# Mutating a minibinder against a head decoration protein

The surface this binder covers is a largely hydrophobic patch of β-strands and neighbouring loops on a head decoration protein from an unclassified member of the Spirochaetota. The binder is a helical miniprotein of 81 residues. All structures and effects on binding described here are computed estimates, and none has been measured.

Target sequence: MKDQKSLIDARIAVPVTVGKASVEGNAIDRTGFEAVTIAAVIGAGAYAADKTVRTVLLESEDGIAFTEVPANKVVGDPVVADAVLGNDLVVTLGYIGDAKYTRLDYEVEGVLAADVTLYAMAVLGHPALSPVA

Starting binder: SERERLREIIERVETLLEELERNRDELSEEEIYEYLEEMLELLAEVAGEEFKKMFNYLKGGPPSAIIAFVKAALQMLKELA

This is the structural model for those sequences.
Amino acid sequence: MKDQKSLIDARIAVPVTVGKASVEGNAIDRTGFEAVTIAAVIGAGAYAADKTVRTVLLESEDGIAFTEVPANKVVGDPVVADAVLGNDLVVTLGYIGDAKYTRLDYEVEGVLAADVTLYAMAVLGHPALSPVA
Amino acid sequence: SERERLREIIERVETLLEELERNRDELSEEEIYEYLEEMLELLAEVAGEEFKKMFNYLKGGPPSAIIAFVKAALQMLKELA
Repeated sequence: MKDQKSLIDARIAVPVTVGKASVEGNAIDRTGFEAVTIAAVIGAGAYAADKTVRTVLLESEDGIAFTEVPANKVVGDPVVADAVLGNDLVVTLGYIGDAKYTRLDYEVEGVLAADVTLYAMAVLGHPALSPVA
Repeated sequence: SERERLREIIERVETLLEELERNRDELSEEEIYEYLEEMLELLAEVAGEEFKKMFNYLKGGPPSAIIAFVKAALQMLKELA
């Protein structure tokens, strides 16, 4: 029986989290794929200039030590929720760097007025060995 | 061929996405999720095992998050076709 190669796959980047604290996402191992795109949700809430949530995209070679991805390796704009959101906000971020792992964190600044819902999904694509080549 | 099937999947998902977005204001929530489920089932034909689980995880959230997820997957596939 021949092995099948997937053209895309998916990971839970940040499991559904309800609270007021910063969230560290899952390390996403992109072995076998060249690209990662994250669809991140910042739930509706009463954010303000001194009560913020921001998305932070990180990279790592070993899945343990993560550093923030330089802006030139990110497709799309990371977001800071710093004003009232009446509806959930969806942010799309692409990683085009070379590190084996990427991770999305949510960083909270200040004391949020109420619990908020944060979660994200990743799509892995561009297989390292193209099935059509 | 596998390449022809990939192109068929891309075209069908694009059509469904266009129909959904054009008619969104007229569709019930149930109808919106039916469109999204069909798109995810098509994409799953060329996707890994974790992708197949995502609809069950995503269907509790807003349709806009699922749409963003589908668009990301679709764009990646279009770059291969």

In the starting model, the binder's second helix and the loop after it run alongside target residues S6 to D9. Its third and fourth helices cover the strands bearing target A10, I12, T37, M121 and V123. Each round mutates the best design so far and is compared with it.

## Round 1: G to V at position 61

With G to V at binder position 61, the predicted complex seems about as tightly bound. This loop glycine only grazes target Y119, whereas valine rests against the ring. Binder F51 and A72 lose contacts with target D9 and V123, perhaps offsetting the gain. The mutation is not kept.

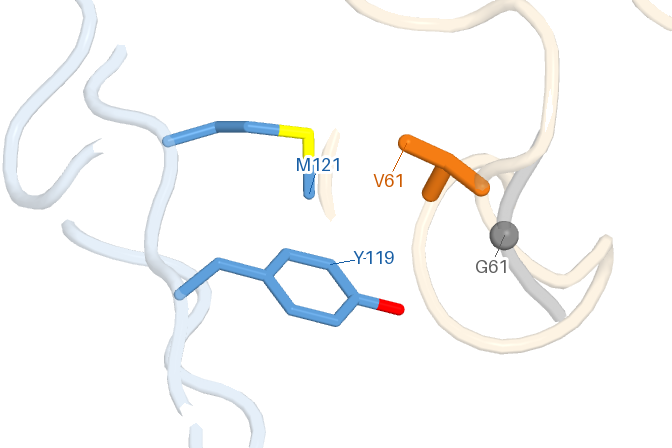
G to V at position 61 near target Y119 and M121, with the old side chain gray, the new one orange and target residues blue. Each close-up shows one of several predicted models, with close polar atoms joined by dashes; the discussion ignores those that don't recur across predictions.

## Round 2: E to H at position 49, F to L at position 51

With E to H at position 49 and F to L at position 51 in place, the target is predicted to be engaged less well. Both lie in helix 3, and either residue at 49 merely brushes target D9. Leucine at 51 keeps the backbone hydrogen bond to D9 and the contact with target A10, but gives up phenylalanine's packing against I8 and D9. Reduced coverage is a plausible cause, though neither mutation is tested alone.

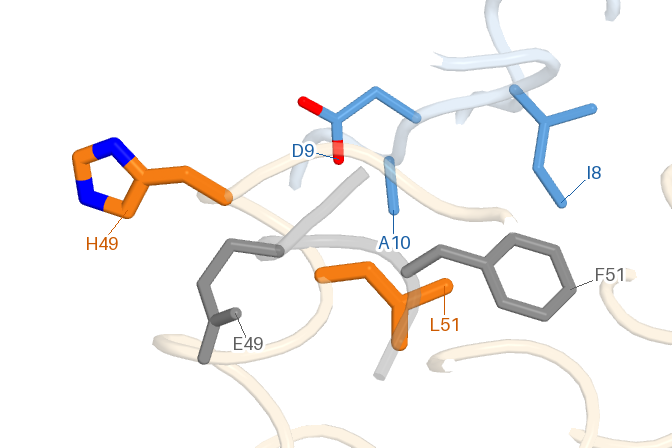
E to H at position 49 and F to L at position 51, beside target I8, D9 and A10.

## Round 3: A to I at position 47, G to L at position 48

Changing A to I at position 47 and G to L at position 48 greatly decreases the binder's predicted affinity. In the original loop, A47 touches target I8 while G48 hydrogen-bonds through its backbone to target S6 and I8. The variant has no reliable modelled placement, so its contacts are unknown. Larger side chains may obstruct this close approach.

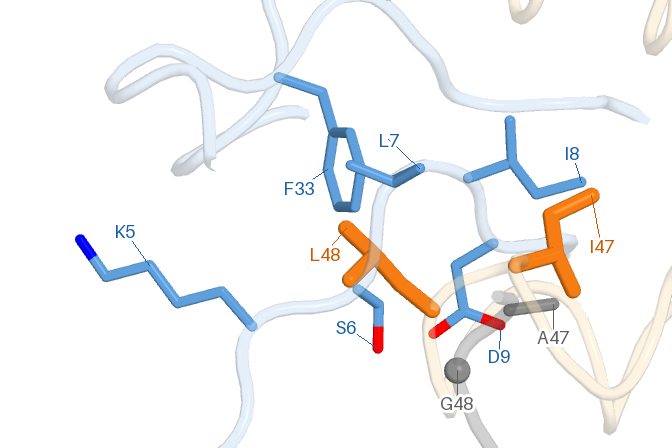
A to I at position 47 and G to L at position 48, overlaid on the earlier pose near target S6, L7, I8 and D9.

## Round 4: A to V at position 47

With A to V at position 47 alone, the modelled complex seems far more loosely bound. Valine contacts target I8 just as alanine does, so the contacts do not explain the drop. A β-branched side chain may fit poorly in this loop.

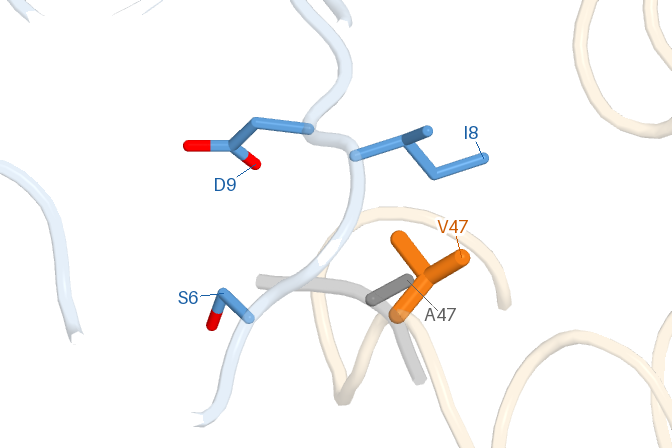
A to V at position 47, near target S6, I8 and D9.

## Round 5: G to N at position 48, L to Q at position 58

With G to N at position 48 and L to Q at position 58, predicted engagement is much weaker. Asparagine reaches target D9, but glycine's bonds to target S6 and I8 disappear, as does binder E50's backbone bond to D9. In helix 3, glutamine still touches target M121, bringing a polar amide to a hydrophobic partner. Either mutation could be costly.

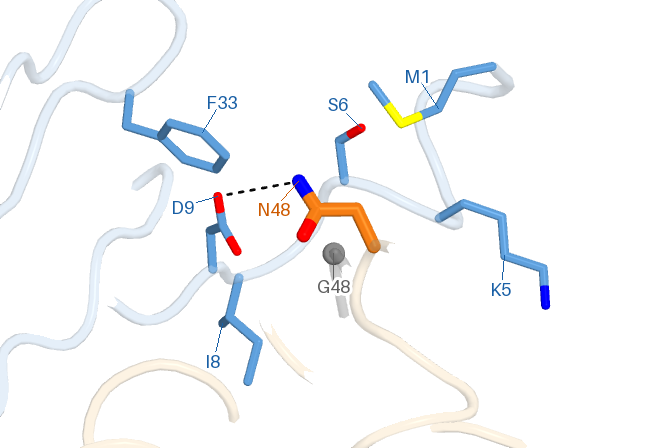
G to N at position 48, near target S6, I8 and D9.

## Round 6: F to H at position 51, M to I at position 54

Changing F to H at position 51 and M to I at position 54 sharply lowers predicted affinity. Isoleucine preserves methionine's contacts with target A10, R11 and I12 and adds M121. Histidine, however, loses phenylalanine's packing on target I8 to A10 and its backbone bond to D9. Together with round 2, this suggests that helix 3 benefits from a large nonpolar ring here.

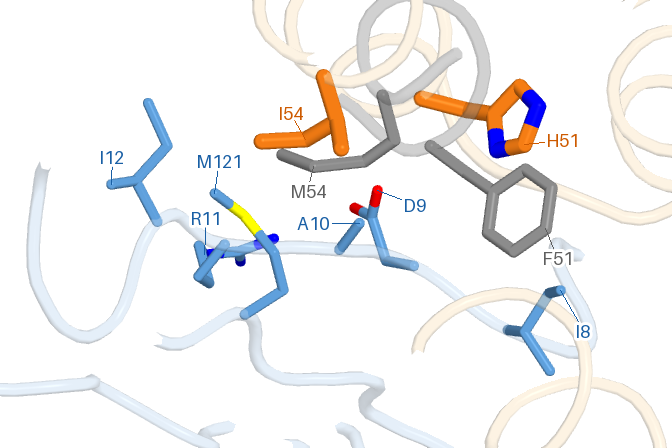
F to H at position 51 and M to I at position 54, beside target I8 to I12 and M121.

## Round 7: Y to E at position 57

With Y to E at position 57, the complex is predicted to hold about as tightly. This helix 3 tyrosine lies against target I12, V16 and M121 and hydrogen-bonds to the V16 backbone, while glutamate only skims I12 and Y119. New contacts elsewhere, including binder A65 with target Y119, may compensate, although others are lost. Tyrosine stays.

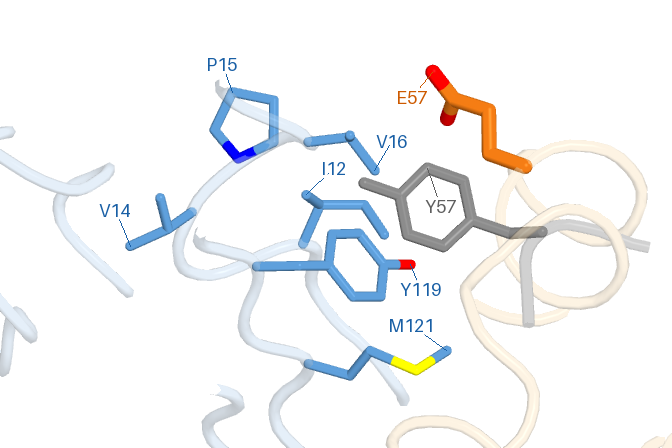
Y to E at position 57, near target I12, V16, Y119 and M121.

## Round 8: L to A at position 6

With L to A at position 6 in place, the target is engaged about equally well in the model. Shortening this helix 1 side chain nearly removes its contact with target L7, so that contact appears to contribute little. Leucine is retained.

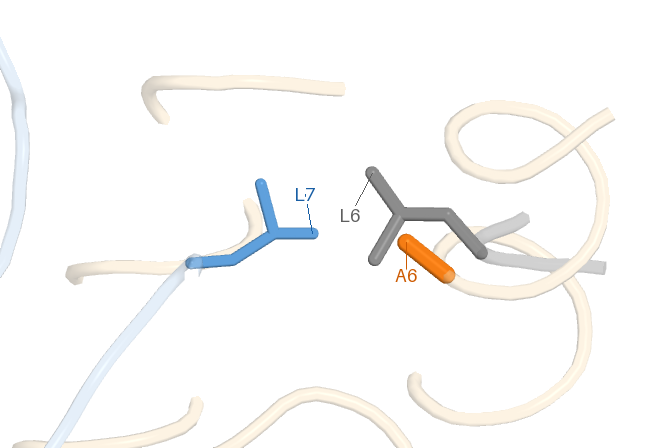
L to A at position 6, beside target L7.

## Round 9: E to I at position 2, L to W at position 43

Changing E to I at position 2 and L to W at position 43 decreases predicted affinity. Neither residue at position 2, in helix 1, makes a lasting target contact. In helix 2, tryptophan loses leucine's faint contact with target I8. These small differences leave the decline unexplained.

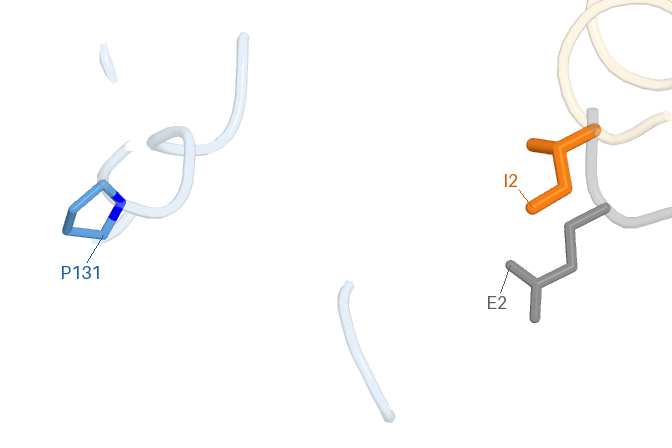
E to I at position 2, with target P131.

## Round 10: S to G at position 64, A to G at position 65

With S to G at position 64 and A to G at position 65, the computed complex seems more loosely bound. The original residues lie lightly against target V90, with alanine also near V41 and Y119. G65 gains a backbone hydrogen bond to Y119, but binder A72 loses target V123 as A73 picks it up. Adjacent glycines may destabilize helix 4.

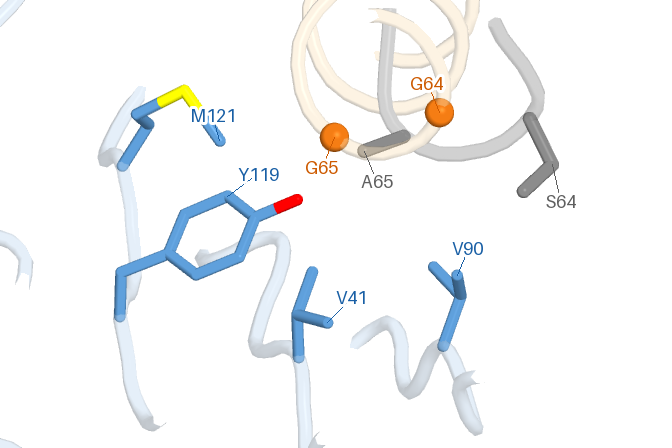
S to G at position 64 and A to G at position 65, near target V41, V90 and Y119.

## Round 11: E to M at position 50

With E to M at position 50, predicted engagement is essentially unchanged. Both residues hydrogen-bond to target D9 through the helix 3 backbone, an interaction that needs no particular side chain. The mutation is not carried forward.

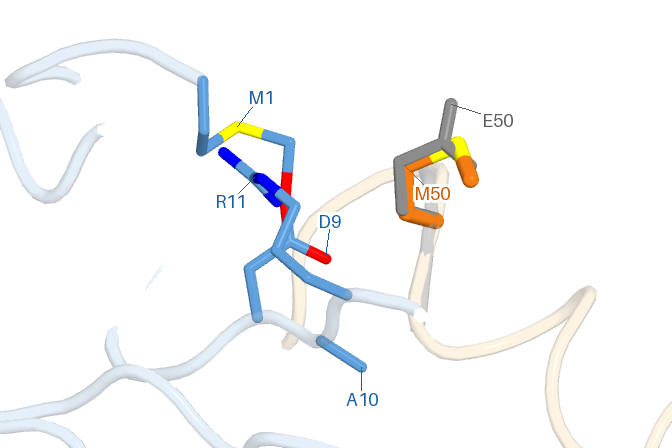
E to M at position 50, near target D9, A10 and R11.

## Round 12: V to L at position 46, Y to F at position 57

Changing V to L at position 46 and Y to F at position 57 increases predicted affinity. Leucine, in helix 2, keeps valine's packing and backbone bond with target L7. Phenylalanine gives up the hydrogen bond to target V16 but adds P15 and Y119 to its contacts with I12, V16 and M121. A nonpolar ring may suit this hydrophobic patch, although round 7 cautions against crediting it alone. Both mutations are kept.

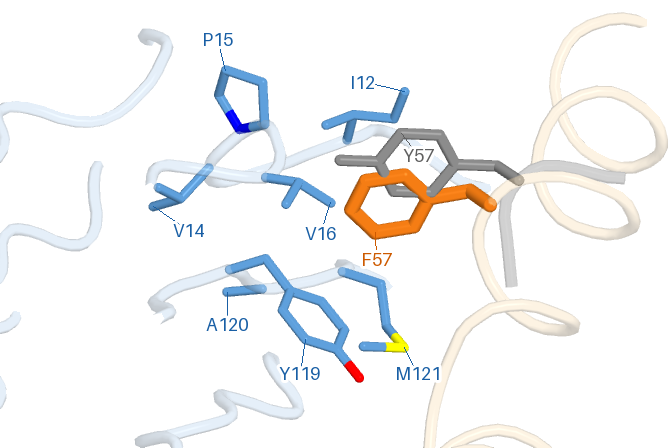
Y to F at position 57, among target I12, P15, V16, Y119 and M121.

## Round 13: L to Y at position 6

With L to Y at position 6, the predicted complex seems looser. In the best design so far, leucine touches target L7 and V132, while tyrosine retains only L7. Since alanine was tolerated earlier, awkward bulk is a likelier explanation than the lost contact.

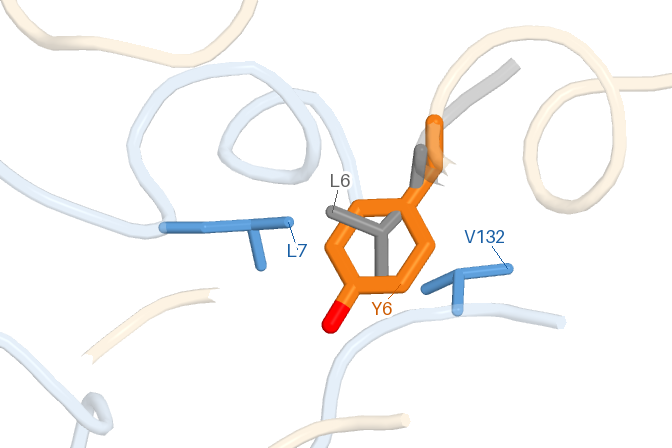
L to Y at position 6, near target L7 and V132.

## Round 14: G to K at position 48, E to F at position 50

With G to K at position 48 and E to F at position 50, the target is predicted to be engaged far less well. The original residues make backbone bonds to target I8 and D9, and the variant cannot be placed with confidence. Every variant replacing G48 has fared badly, suggesting limited room there, though each carries another mutation.

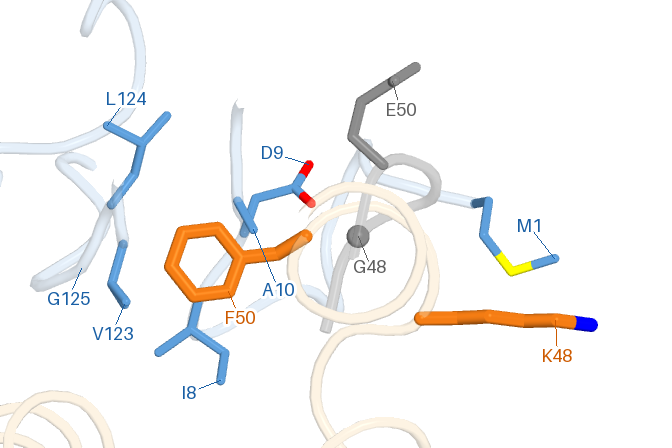
G to K at position 48 and E to F at position 50, superimposed on the earlier pose near target I8, D9 and A10.

## Round 15: G to V at position 61, M to Y at position 76

Changing G to V at position 61 and M to Y at position 76 raises predicted affinity. Valine again settles against target Y119. In helix 4, tyrosine covers much the same surface as methionine, including target A35, T37 and V123 to G125. It also hydrogen-bonds to T37 and to the backbone of V36 and T37, polar groups that methionine serves poorly. Valine alone was neutral on the starting design, so tyrosine probably supplies the gain. Both are kept.

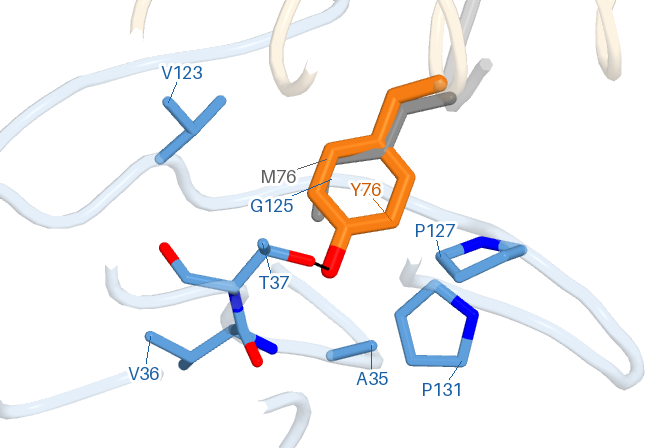
M to Y at position 76, beside target A35, V36, T37, V123 and G125.

## Round 16: E to G at position 50

With E to G at position 50, the modelled complex seems more tightly bound. Glycine preserves the backbone bond to target D9 but loses glutamate's contact with R11, and a backbone bond between binder L46 and target I8 also goes. These losses do not account for the improvement. Glycine may let the start of helix 3 fit more comfortably against the target strand. It is carried forward.

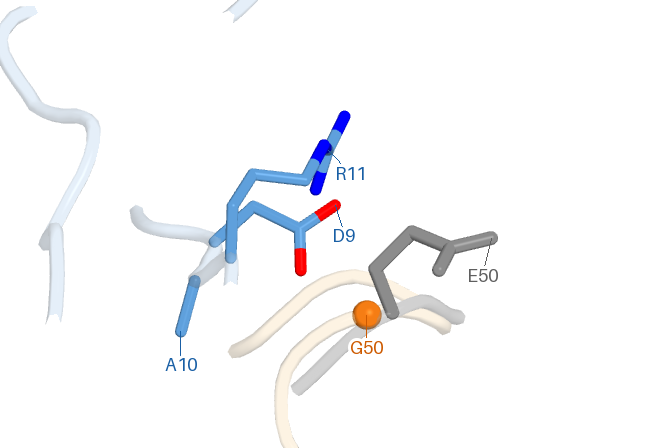
E to G at position 50, beside target D9, A10 and R11.

## Round 17: L to A at position 46, F to H at position 57

With L to A at position 46 and F to H at position 57, predicted engagement is much poorer. Alanine maintains the interactions with target L7 and adds a backbone bond to I8. Histidine keeps only target I12 from phenylalanine's broad patch, and binder L58 loses target M121. Lost hydrophobic coverage may matter, but glutamate was tolerated at 57 earlier, so the smaller residue at 46 may share responsibility.

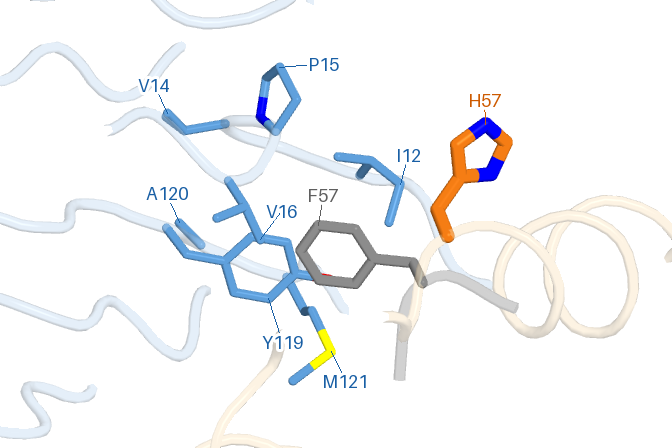
F to H at position 57, near target I12, P15, V16, Y119 and M121.

## Round 18: A to V at position 47, G to I at position 50

Changing A to V at position 47 and G to I at position 50 greatly reduces predicted affinity. Valine still touches target I8, but isoleucine loses glycine's bond to D9. The backbone bonds from binder G48 to target I8 and binder F51 to target D9 also vanish. Valine alone was very damaging in round 4, so isoleucine's share is uncertain.

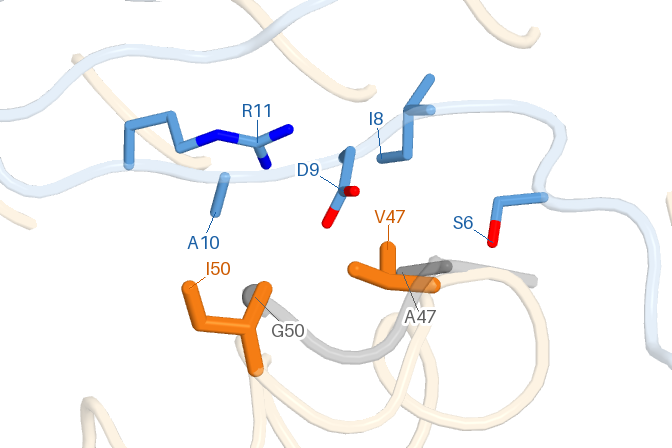
A to V at position 47 and G to I at position 50, along target S6 and I8 to R11.

## Round 19: L to W at position 6, A to E at position 65

With L to W at position 6 and A to E at position 65, the complex is predicted to be more loosely bound. Tryptophan, like leucine, contacts target L7. Glutamate trades alanine's contact with target Y119 for V41 and V90, placing its negative charge near target D88. Charge repulsion and bulk at position 6 could both contribute.

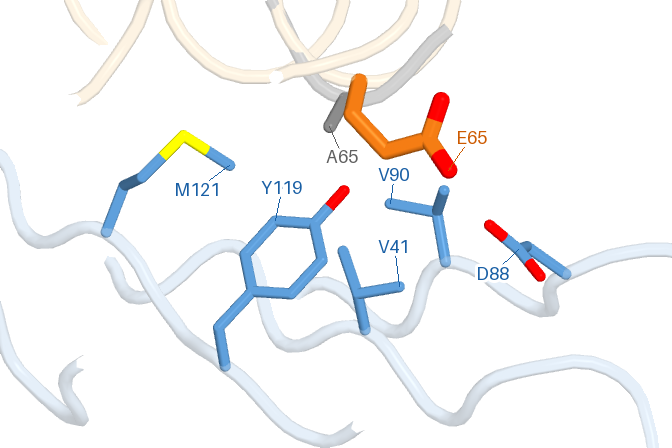
A to E at position 65, near target V41, D88, V90 and Y119.

## The final design

The best design overall comes from round 16. It carries V to L at position 46, E to G at 50, Y to F at 57, G to V at 61 and M to Y at 76. Its interface is confidently modelled, and its predicted binding is far better than that of the start.

Final binder: SERERLREIIERVETLLEELERNRDELSEEEIYEYLEEMLELLAELAGEGFKKMFNFLKGVPPSAIIAFVKAALQYLKELA

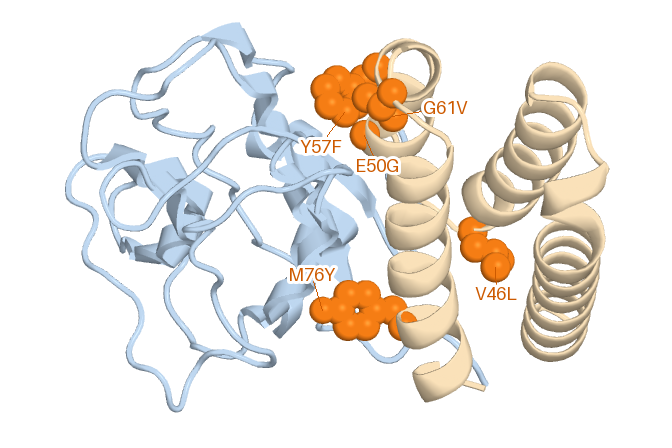
The final complex, with the target pale blue, the binder pale orange and side chains that differ from the start as orange spheres.

## What this target wants from a binder

The predictions favor a close backbone fit along target S6 to D9, supplied by binder positions 46 to 51. They prefer alanine at 47 and glycine at 50, and support retaining leucine at 46 and glycine at 48.

Over the strands, they favor nonpolar coverage: binder F51 on target I8 and A10, M54 and L58 around target M121, and F57 across target I12, P15, V16 and Y119. Much of this evidence comes from paired mutations, and binder F69, which covers target A10, M121 and V123, remains untested. At position 76, tyrosine appears well suited because it combines packing with hydrogen bonds to target V36 and T37.

The predictions disfavor added bulk in the loop at 47 and 48 and large aromatics at 6. More tentatively, they argue against smaller or polar residues at 51, paired glycines at 64 and 65, and a negative charge at 65 beside target D88.